Biochemist: The target is the acyl-coenzyme A thioesterase 13-like protein of Rhagoletis zephyria, and the binder is a 124-residue nanobody, numbered sequentially rather than by an antibody scheme.

Target: MQIHFKAAPEHLNRGGFLHGGFTATIVDIVTTYALMSQPCQPGVSVDLHVTYLKAAKEGDDIFVAANTLRTGKKLAFIECVLQKHDGTIIVKGCQTKFIDL

Starting design: QVQLQESGGGLVQAGDSLRLSCAASGRTSSLYLAGWFRQAPGKEREFVAGINWKFGLAHYADFVKGRFTISRDNVKNTVYLQMNSLKPEDTAVYYCAASPEDGPYGREENYDYWGQGTQVTVSS

Predicted starting complex, target first:
């Protein structure tokens, strides 16, 4: 699953860089999209882990690649990576979802 | 209820660019997803690109390979498809679609509203 967005003012913190809370929201949303690319319920979040590696600023093109690592009966495990156009990794994320609803 | 109207189609040469527009009217404040689909003669309709309104998160079919860009204008309630490096195989009727609910971008059944389509023809 691959998602793209351009960093815009509504995505930024006061310093003009991509807001950490928004980034965590993107990790949550896109890992859920990756899970739902299979015939699977979206579930509910059990945990969300986000590692902030580098900053991104207004106008940067951000590419989010998410992959479902495993889907069990009760739990699904998804990872993602956020990169700039030049391939610079800015964020690594993962999410565990409870899918037995 | 929501109505969608596509525009910007036409006849172009291979390598050219076109910009499609999709104007939404009616109860547009409830829209969550917008997308573009296409149907060539004798083929099934296929996903091209989709975007969520709130965050501008875009997803593309694999065949796009960076040639197309989807965008939205929340003030004008309009979705755009910028198509660059057009090929004869891009010839199709292009449909705008929209949904009031989040879901998988590439599944036709997730979209409640559809435009009538605009023809794009790319000659070699």
């Amino acid at each position: 699953m691959q998602i793209h967005f351009k960093a815009a003012p509504e995505h930024l913190n006061r310093g003009g860089f991509l807001h950490g809370g928004f980034t965590a929201t993107i990790v949550d949303i896109v890992t859920t999209y990756a899970l739902m690319s299979q015939p699977c319920q979206p579930g509910v979040s059990v945990d969300l882990h986000v590692t902030y590696l580098k900053a991104a600023k207004e106008g940067d093109d951000i590419f989010v690649a998410a992959n479902t690592l495993r889907t069990g009966k009760k739990l699904a495990f998804i990872e993602c990576v956020l990169q700039k156009h030049d391939g610079t990794i800015i964020v690594k994320g993962c999410q565990t979802k409870f899918i037995d609803l | 209820q929501v109505q969608l109207q596509e525009s910007g189609g036409g006849l172009v040469q291979a390598g050219d660019s076109l910009r499609l527009s999709c104007a939404a009217s009616g109860r547009t404040s409830s829209l969550y997803l917008a997308g573009w689909f296409r149907q060539a003669p004798g083929k099934e309709r296929e996903f091209v690109a989709g975007i969520n309104w709130k965050f501008g998160l875009a997803h593309y079919a694999d065949f796009v390979k960076g040639r197309f860009t989807i965008s939205r204008d929340n003030v004008k309630n309009t979705v755009y498809l910028q198509m660059n490096s057009l090929k004869p195989e891009d010839t199709a009727v292009y449909y705008c679609a929209a949904s009031p609910e989040d879901g998988p971008y590439g599944r036709e059944e997730n979209y409640d509203y559809w435009g009538q389509g605009t023809q794009v023809t790319v000659s070699s």

How does the nanobody sit?

Structural biologist: Every structure and binding effect here is computed, not measured. In CDR2, F55 rests on the target's helical F22 and I29, and L57 on its I3, F5 and I26. Binder A58 pairs backbone to backbone with target strand residue H4, while H59 hydrogen-bonds to the backbone of target Q2 and touches M1 and I3.

In CDR3, D102 hydrogen-bonds to target Y33, and Y105 lies against that ring and I3. P104 touches target M36, whose backbone takes a hydrogen bond from R107. This design is our first reference.

Biochemist: What happens with D102->F, Y105->M and R107->F, all in CDR3?

Structural biologist: Predicted affinity falls sharply, and no reliable pose emerges. The new side chains cannot make the hydrogen bonds that D102 and R107 offered target Y33 and M36. That may contribute, but the three mutations cannot be separated.

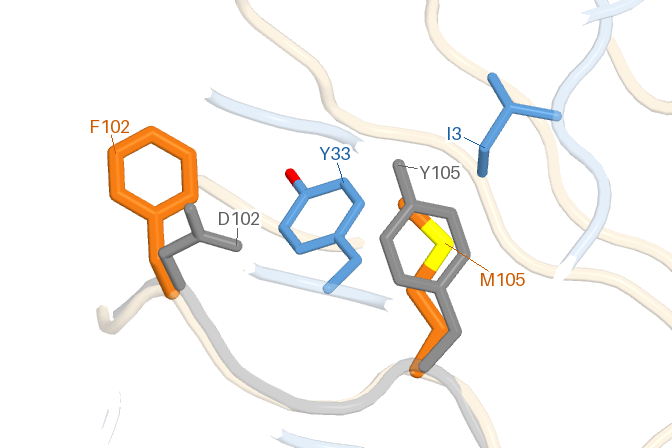
D102->F and Y105->M laid onto the earlier pose near target I3 and Y33, with old side chains gray, new ones orange and target residues blue. In every panel, a dashed line is a polar contact in that particular model; the discussion ignores those that don't recur across predictions.

Biochemist: And P104->W, in the same loop?

Structural biologist: It comes out ahead in the prediction. Proline reached only target M36, whereas tryptophan spans M1, Y33, M36 and S37, although binder H59 loses its contact with M1. The broad ring probably covers a largely hydrophobic surface that proline left open. This candidate becomes the reference.

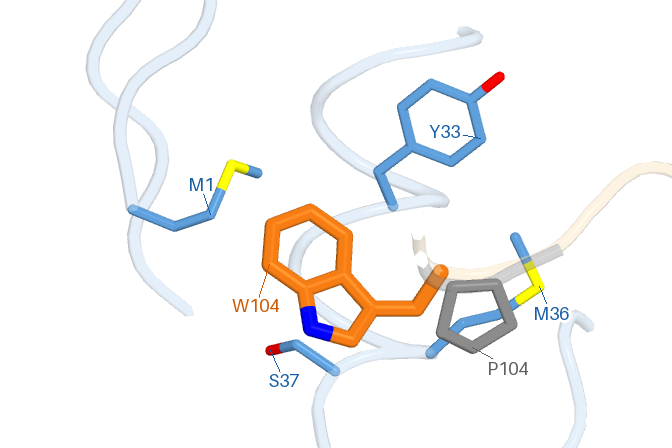
P104->W beside target M1, Y33, M36 and S37.

Biochemist: Suppose W104->K is combined with W53->L in CDR2.

Structural biologist: Predicted affinity falls. Position 53 has no persistent target contact with either residue. The nanobody adopts a different pose, in which K104 leaves the tryptophan's patch and forms a salt bridge with target D86. The new charge pair seems a poor trade for the ring's packing, though both mutations may contribute.

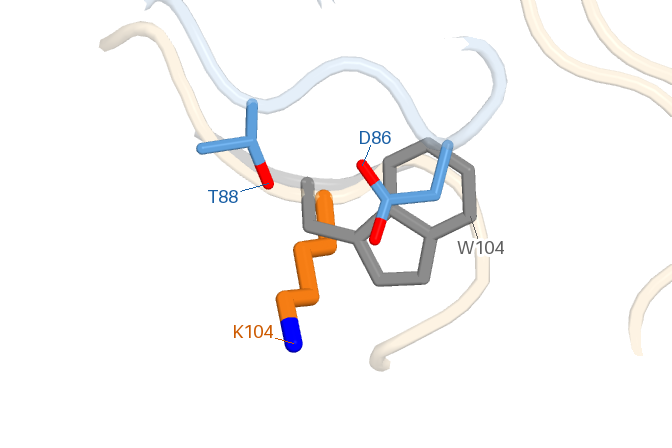
W104->K near target D86 and T88, with the old binder laid onto the new pose.

Biochemist: How about L57->V and A58->G in CDR2, with G103->K in CDR3?

Structural biologist: That falls far behind in the prediction, with no dependable pose. Valine may be too short for leucine's place among target I3, F5 and I26, and glycine may loosen the backbone pairing with H4. Lysine also adds bulk where G103 only grazed target Y33 and M36. Any of these could matter.

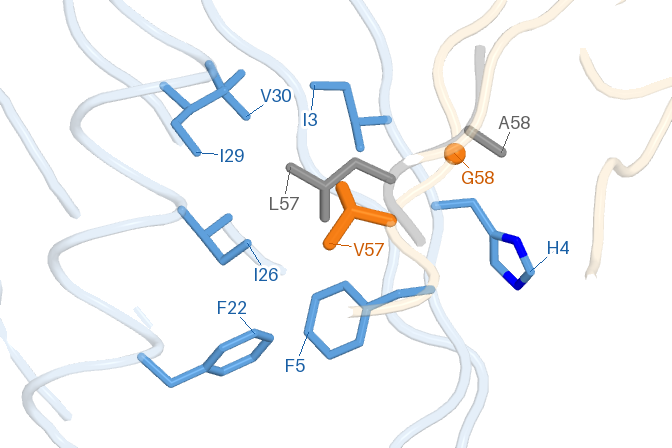
L57->V and A58->G near target I3, H4, F5 and I26.

Biochemist: What does A58->T do alone?

Structural biologist: Predicted affinity holds about level. Threonine keeps the backbone pairing with target H4 and adds further hydrogen bonds to that residue. These may only replace bonds to water. The reference keeps alanine.

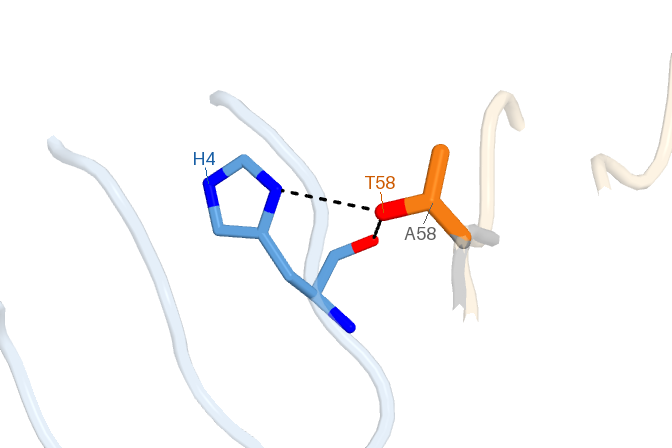
A58->T beside target H4.

Biochemist: Take L33->I in CDR1, with D102->L and G103->A.

Structural biologist: The prediction puts it far behind. Binder positions 33 and 103 remain marginal contacts. L102 still lies against target Y33 but cannot hydrogen-bond to it as aspartate did. The lost bond is one plausible cause, and an added methyl group constraining the loop at 103 is another.

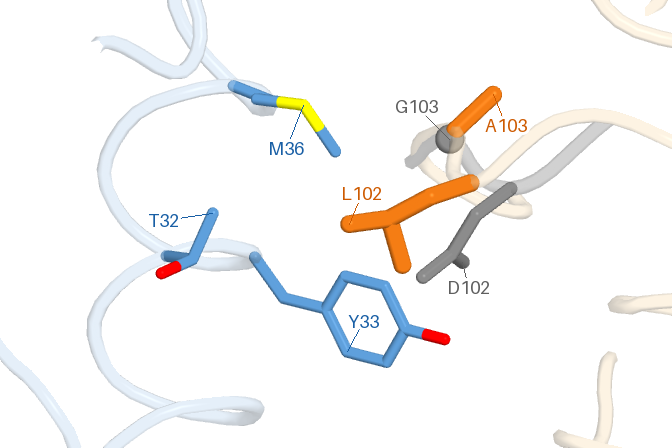
D102->L and G103->A near target T32, Y33 and M36.

Biochemist: What about R107->Y in CDR3?

Structural biologist: There is little change in predicted affinity. In the current reference, arginine only brushes target M36, Q38 and P39. Tyrosine hydrogen-bonds to the backbones of M36 and S37 and rests against S37, but those added contacts bring no clear benefit, so the reference stays.

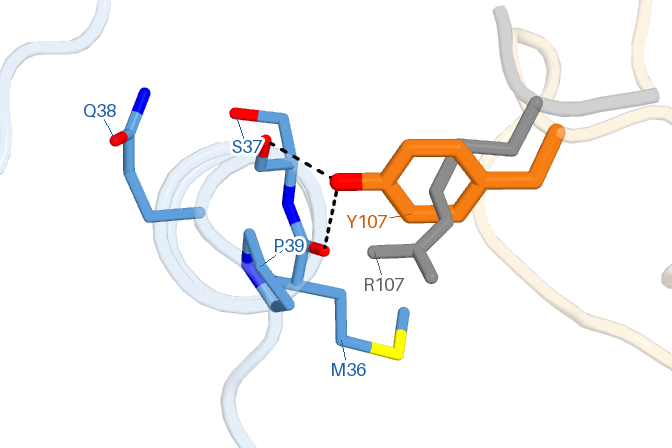
R107->Y beside target M36, S37, Q38 and P39.

Biochemist: And A58->T and R107->Y together, plus G106->A?

Structural biologist: Predicted affinity rises. T58 adds a hydrogen bond to the backbone of target H4. Y107 bonds to the M36 and S37 backbones and now leans on P39 as well as S37. Position 106 has no lasting contact before or after, though alanine could stiffen CDR3. It is never tested alone and the other two are neutral singly, so the gain belongs to the combination. All three enter the reference.

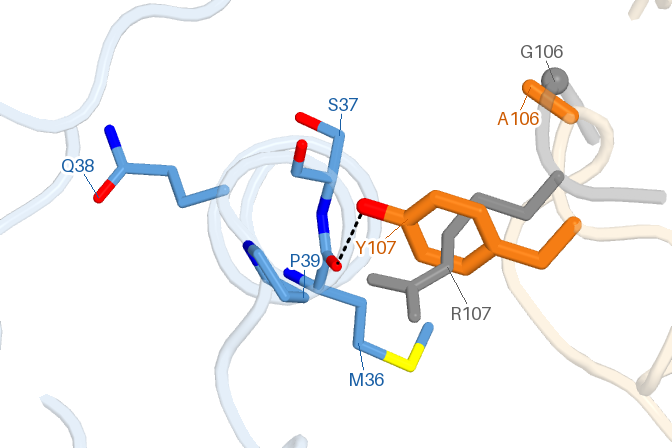
R107->Y and G106->A near target M36, S37, Q38 and P39.

Biochemist: In CDR2, what follows from G56->H and L57->P?

Structural biologist: A steep fall in predicted affinity, and the pose becomes uncertain. Histidine puts a ring where glycine just skimmed target H4 and F5. Proline removes the leucine side chain that met I3, F5 and I26, and restricts the backbone beside the strand pairing. Either could disrupt this loop.

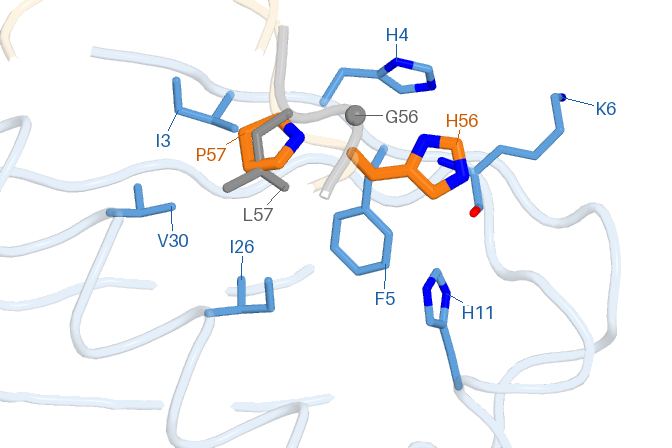
G56->H and L57->P laid onto the earlier pose near target I3, H4, F5 and I26.

Biochemist: What of S99->A in CDR3?

Structural biologist: The prediction is essentially a tie. Neither residue keeps contact with the target, so the hydroxyl appears dispensable. The reference retains serine.

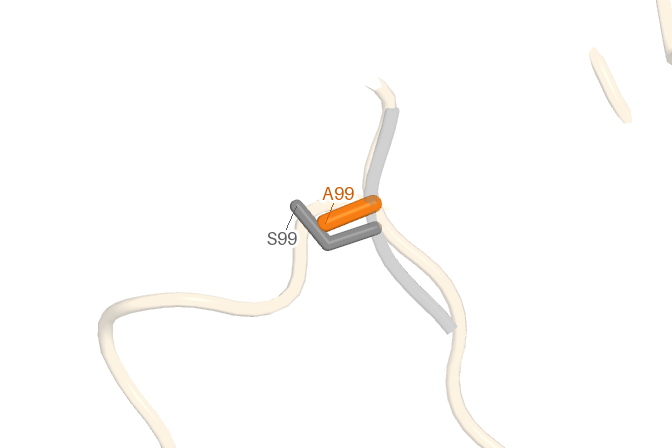
S99->A, with no target residue close enough to be drawn.

Biochemist: And Y32->F in the binder's CDR1?

Structural biologist: Predicted affinity hardly moves. The tyrosine has only a glancing contact with target Y33, and phenylalanine has no consistent one. That touch seems to contribute little, and the mutation is not kept.

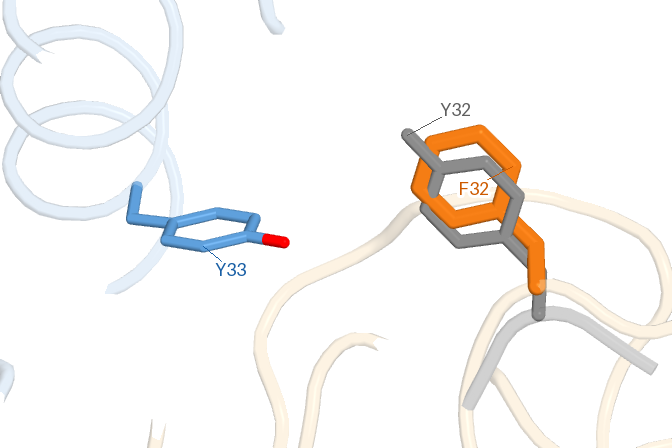
Binder Y32->F near target Y33.

Biochemist: How does G103->P fare?

Structural biologist: It comes out far behind in the prediction. Like glycine, proline only grazes target Y33 and M36, and elsewhere binder Y107 loses target P39. Those contacts hardly explain so large a drop. The loop may need a backbone shape or close fit that glycine allows, which would also agree with the lysine and alanine candidates.

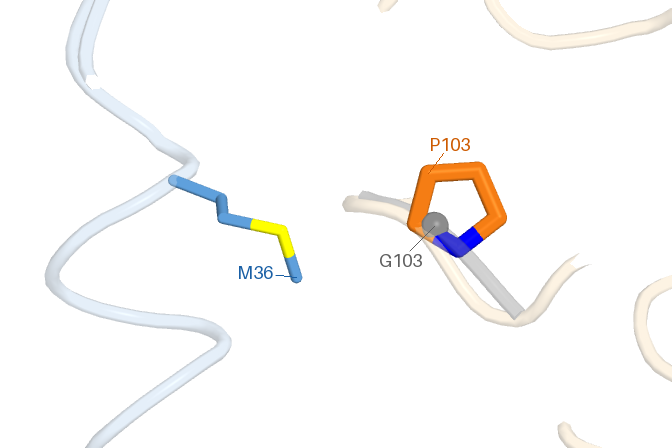
G103->P beside target M36.

Biochemist: Consider Y32->K, T58->A and W104->K.

Structural biologist: Predicted affinity falls. K32 loses the faint touch on target Y33, and A58 keeps only the backbone pairing with H4. Where this reference's tryptophan covers target M1, Y33 and S37, lysine reaches just M36. Binder H59 and Y105 pick up M1, but H59 loses I3, and Y107 loses its packing against S37 and P39. A flexible, charged chain probably covers this patch poorly, although the lysine is again not isolated.

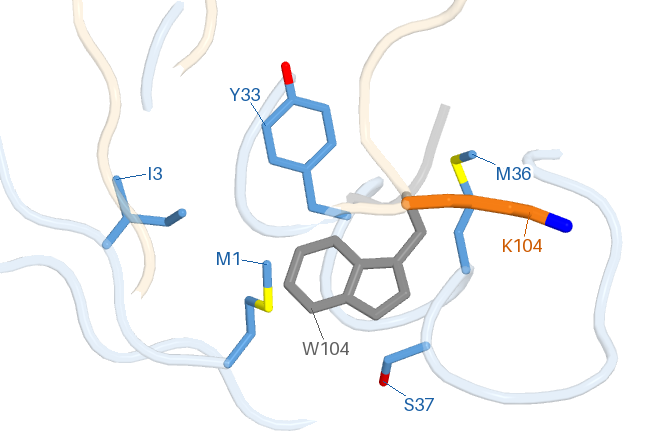
W104->K near target M1, I3, Y33, M36 and S37.

Biochemist: What about Y32->R, G103->D and Y107->G?

Structural biologist: This candidate lands far behind in the prediction. R32 holds no target contact, and D103 brings a charge to a spot that still only skims target Y33 and M36. G107 gives up the tyrosine's hydrogen bonds to M36 and S37 and its packing against S37 and P39. Both CDR3 mutations are plausible causes.

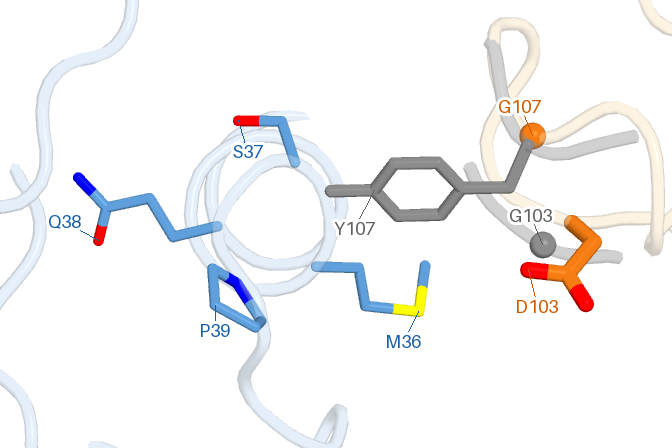
Y107->G and G103->D near target M36, S37, Q38 and P39.

Biochemist: And T58->V, H59->N and Y105->F?

Structural biologist: Predicted affinity stays about the same. Valine keeps the backbone pairing with target H4, trading threonine's extra hydrogen bond for nonpolar contact. Asparagine preserves both the bond to the Q2 backbone and the contact with I3. Phenylalanine meets target I3 and Y33 just as tyrosine did. These positions seem tolerant when their main interactions survive. The reference is unchanged.

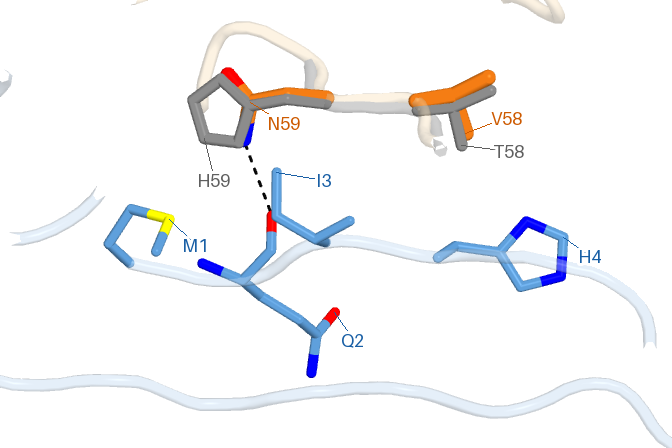
T58->V and H59->N beside target M1, Q2, I3 and H4.

Biochemist: What does F55->V do in CDR2?

Structural biologist: Predicted affinity drops steeply. Phenylalanine lies across target F22, T25 and I29, while valine reaches only F22. Binder L57 picks up I29, and Y107 loses P39. Since both side chains are hydrophobic, the ring's size and reach along the helix are probably what count.

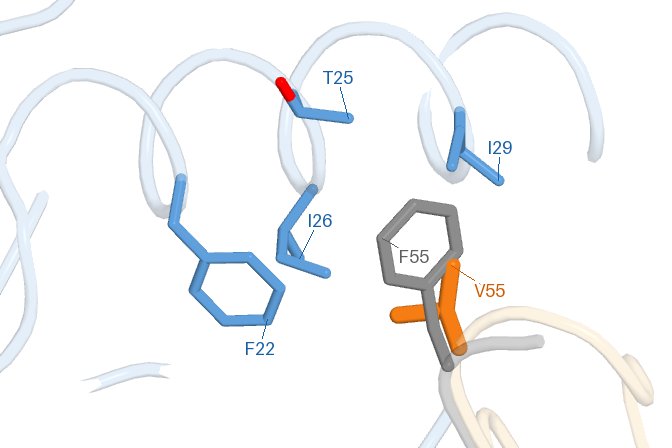
F55->V beside target F22, T25, I26 and I29.

Biochemist: And W53->L together with Y105->M?

Structural biologist: The pair comes out ahead in the prediction and becomes the reference. Position 53 still has no persistent target contact, and methionine keeps target Y33 while giving up tyrosine's contact with I3. The contacts do not explain the gain, and neither mutation is tested alone. Both appeared earlier in candidates that fell behind, so a group's result need not hold for each member.

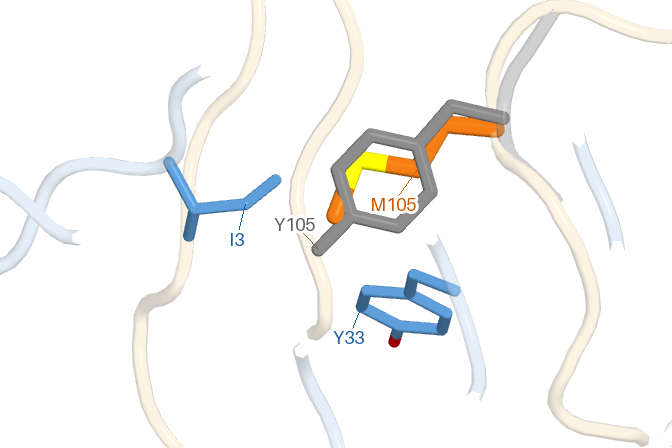
Y105->M near target I3 and Y33.

Biochemist: Which design is best overall?

Structural biologist: That last candidate, which carries W53->L, A58->T, P104->W, Y105->M, G106->A and R107->Y. Its predicted affinity is far above the starting design's, and its interface is modelled with confidence.

Final design: QVQLQESGGGLVQAGDSLRLSCAASGRTSSLYLAGWFRQAPGKEREFVAGINLKFGLTHYADFVKGRFTISRDNVKNTVYLQMNSLKPEDTAVYYCAASPEDGWMAYEENYDYWGQGTQVTVSS

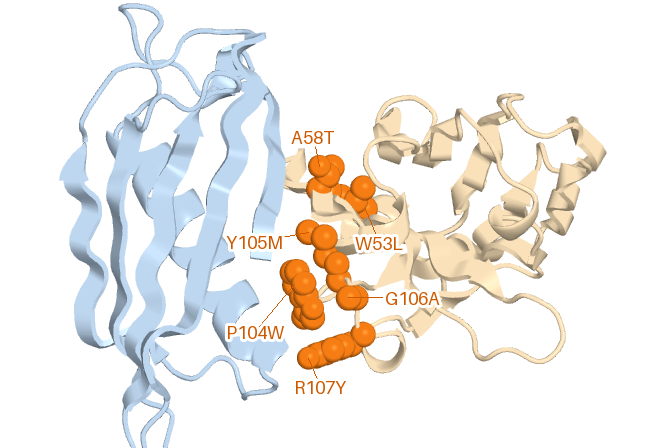
The whole final complex, with the target pale blue, the binder pale orange and side chains that differ from the start as orange spheres.

Biochemist: So what does this target want from a binder?

Structural biologist: The predictions favor broad hydrophobic cover, flanked by hydrogen bonds. The clearest evidence is for large rings at binder positions 55 and 104: phenylalanine across target F22, T25, I26 and I29, and tryptophan over M1, I3, Y33 and S37. Binder L57 adds aliphatic contact with I3, F5 and I26.

Along the target's strand, position 58 pairs with the H4 backbone and accepts several small side chains, while histidine or asparagine at 59 bonds to Q2. Target Y33 takes hydrogen bonds from binder N52 and D102, and nonpolar contact from position 105, which need not be aromatic. Tyrosine at 107 reaches target S37 and P39, but is favored only in combination, alongside T58 and A106.

The predictions argue against shrinking F55 or putting proline in place of G103. Less certainly, because these mutations came in groups, they disfavor other replacements of G103, lysine at 104, hydrophobic residues at 102, glycine at 107, and disturbing G56 and L57.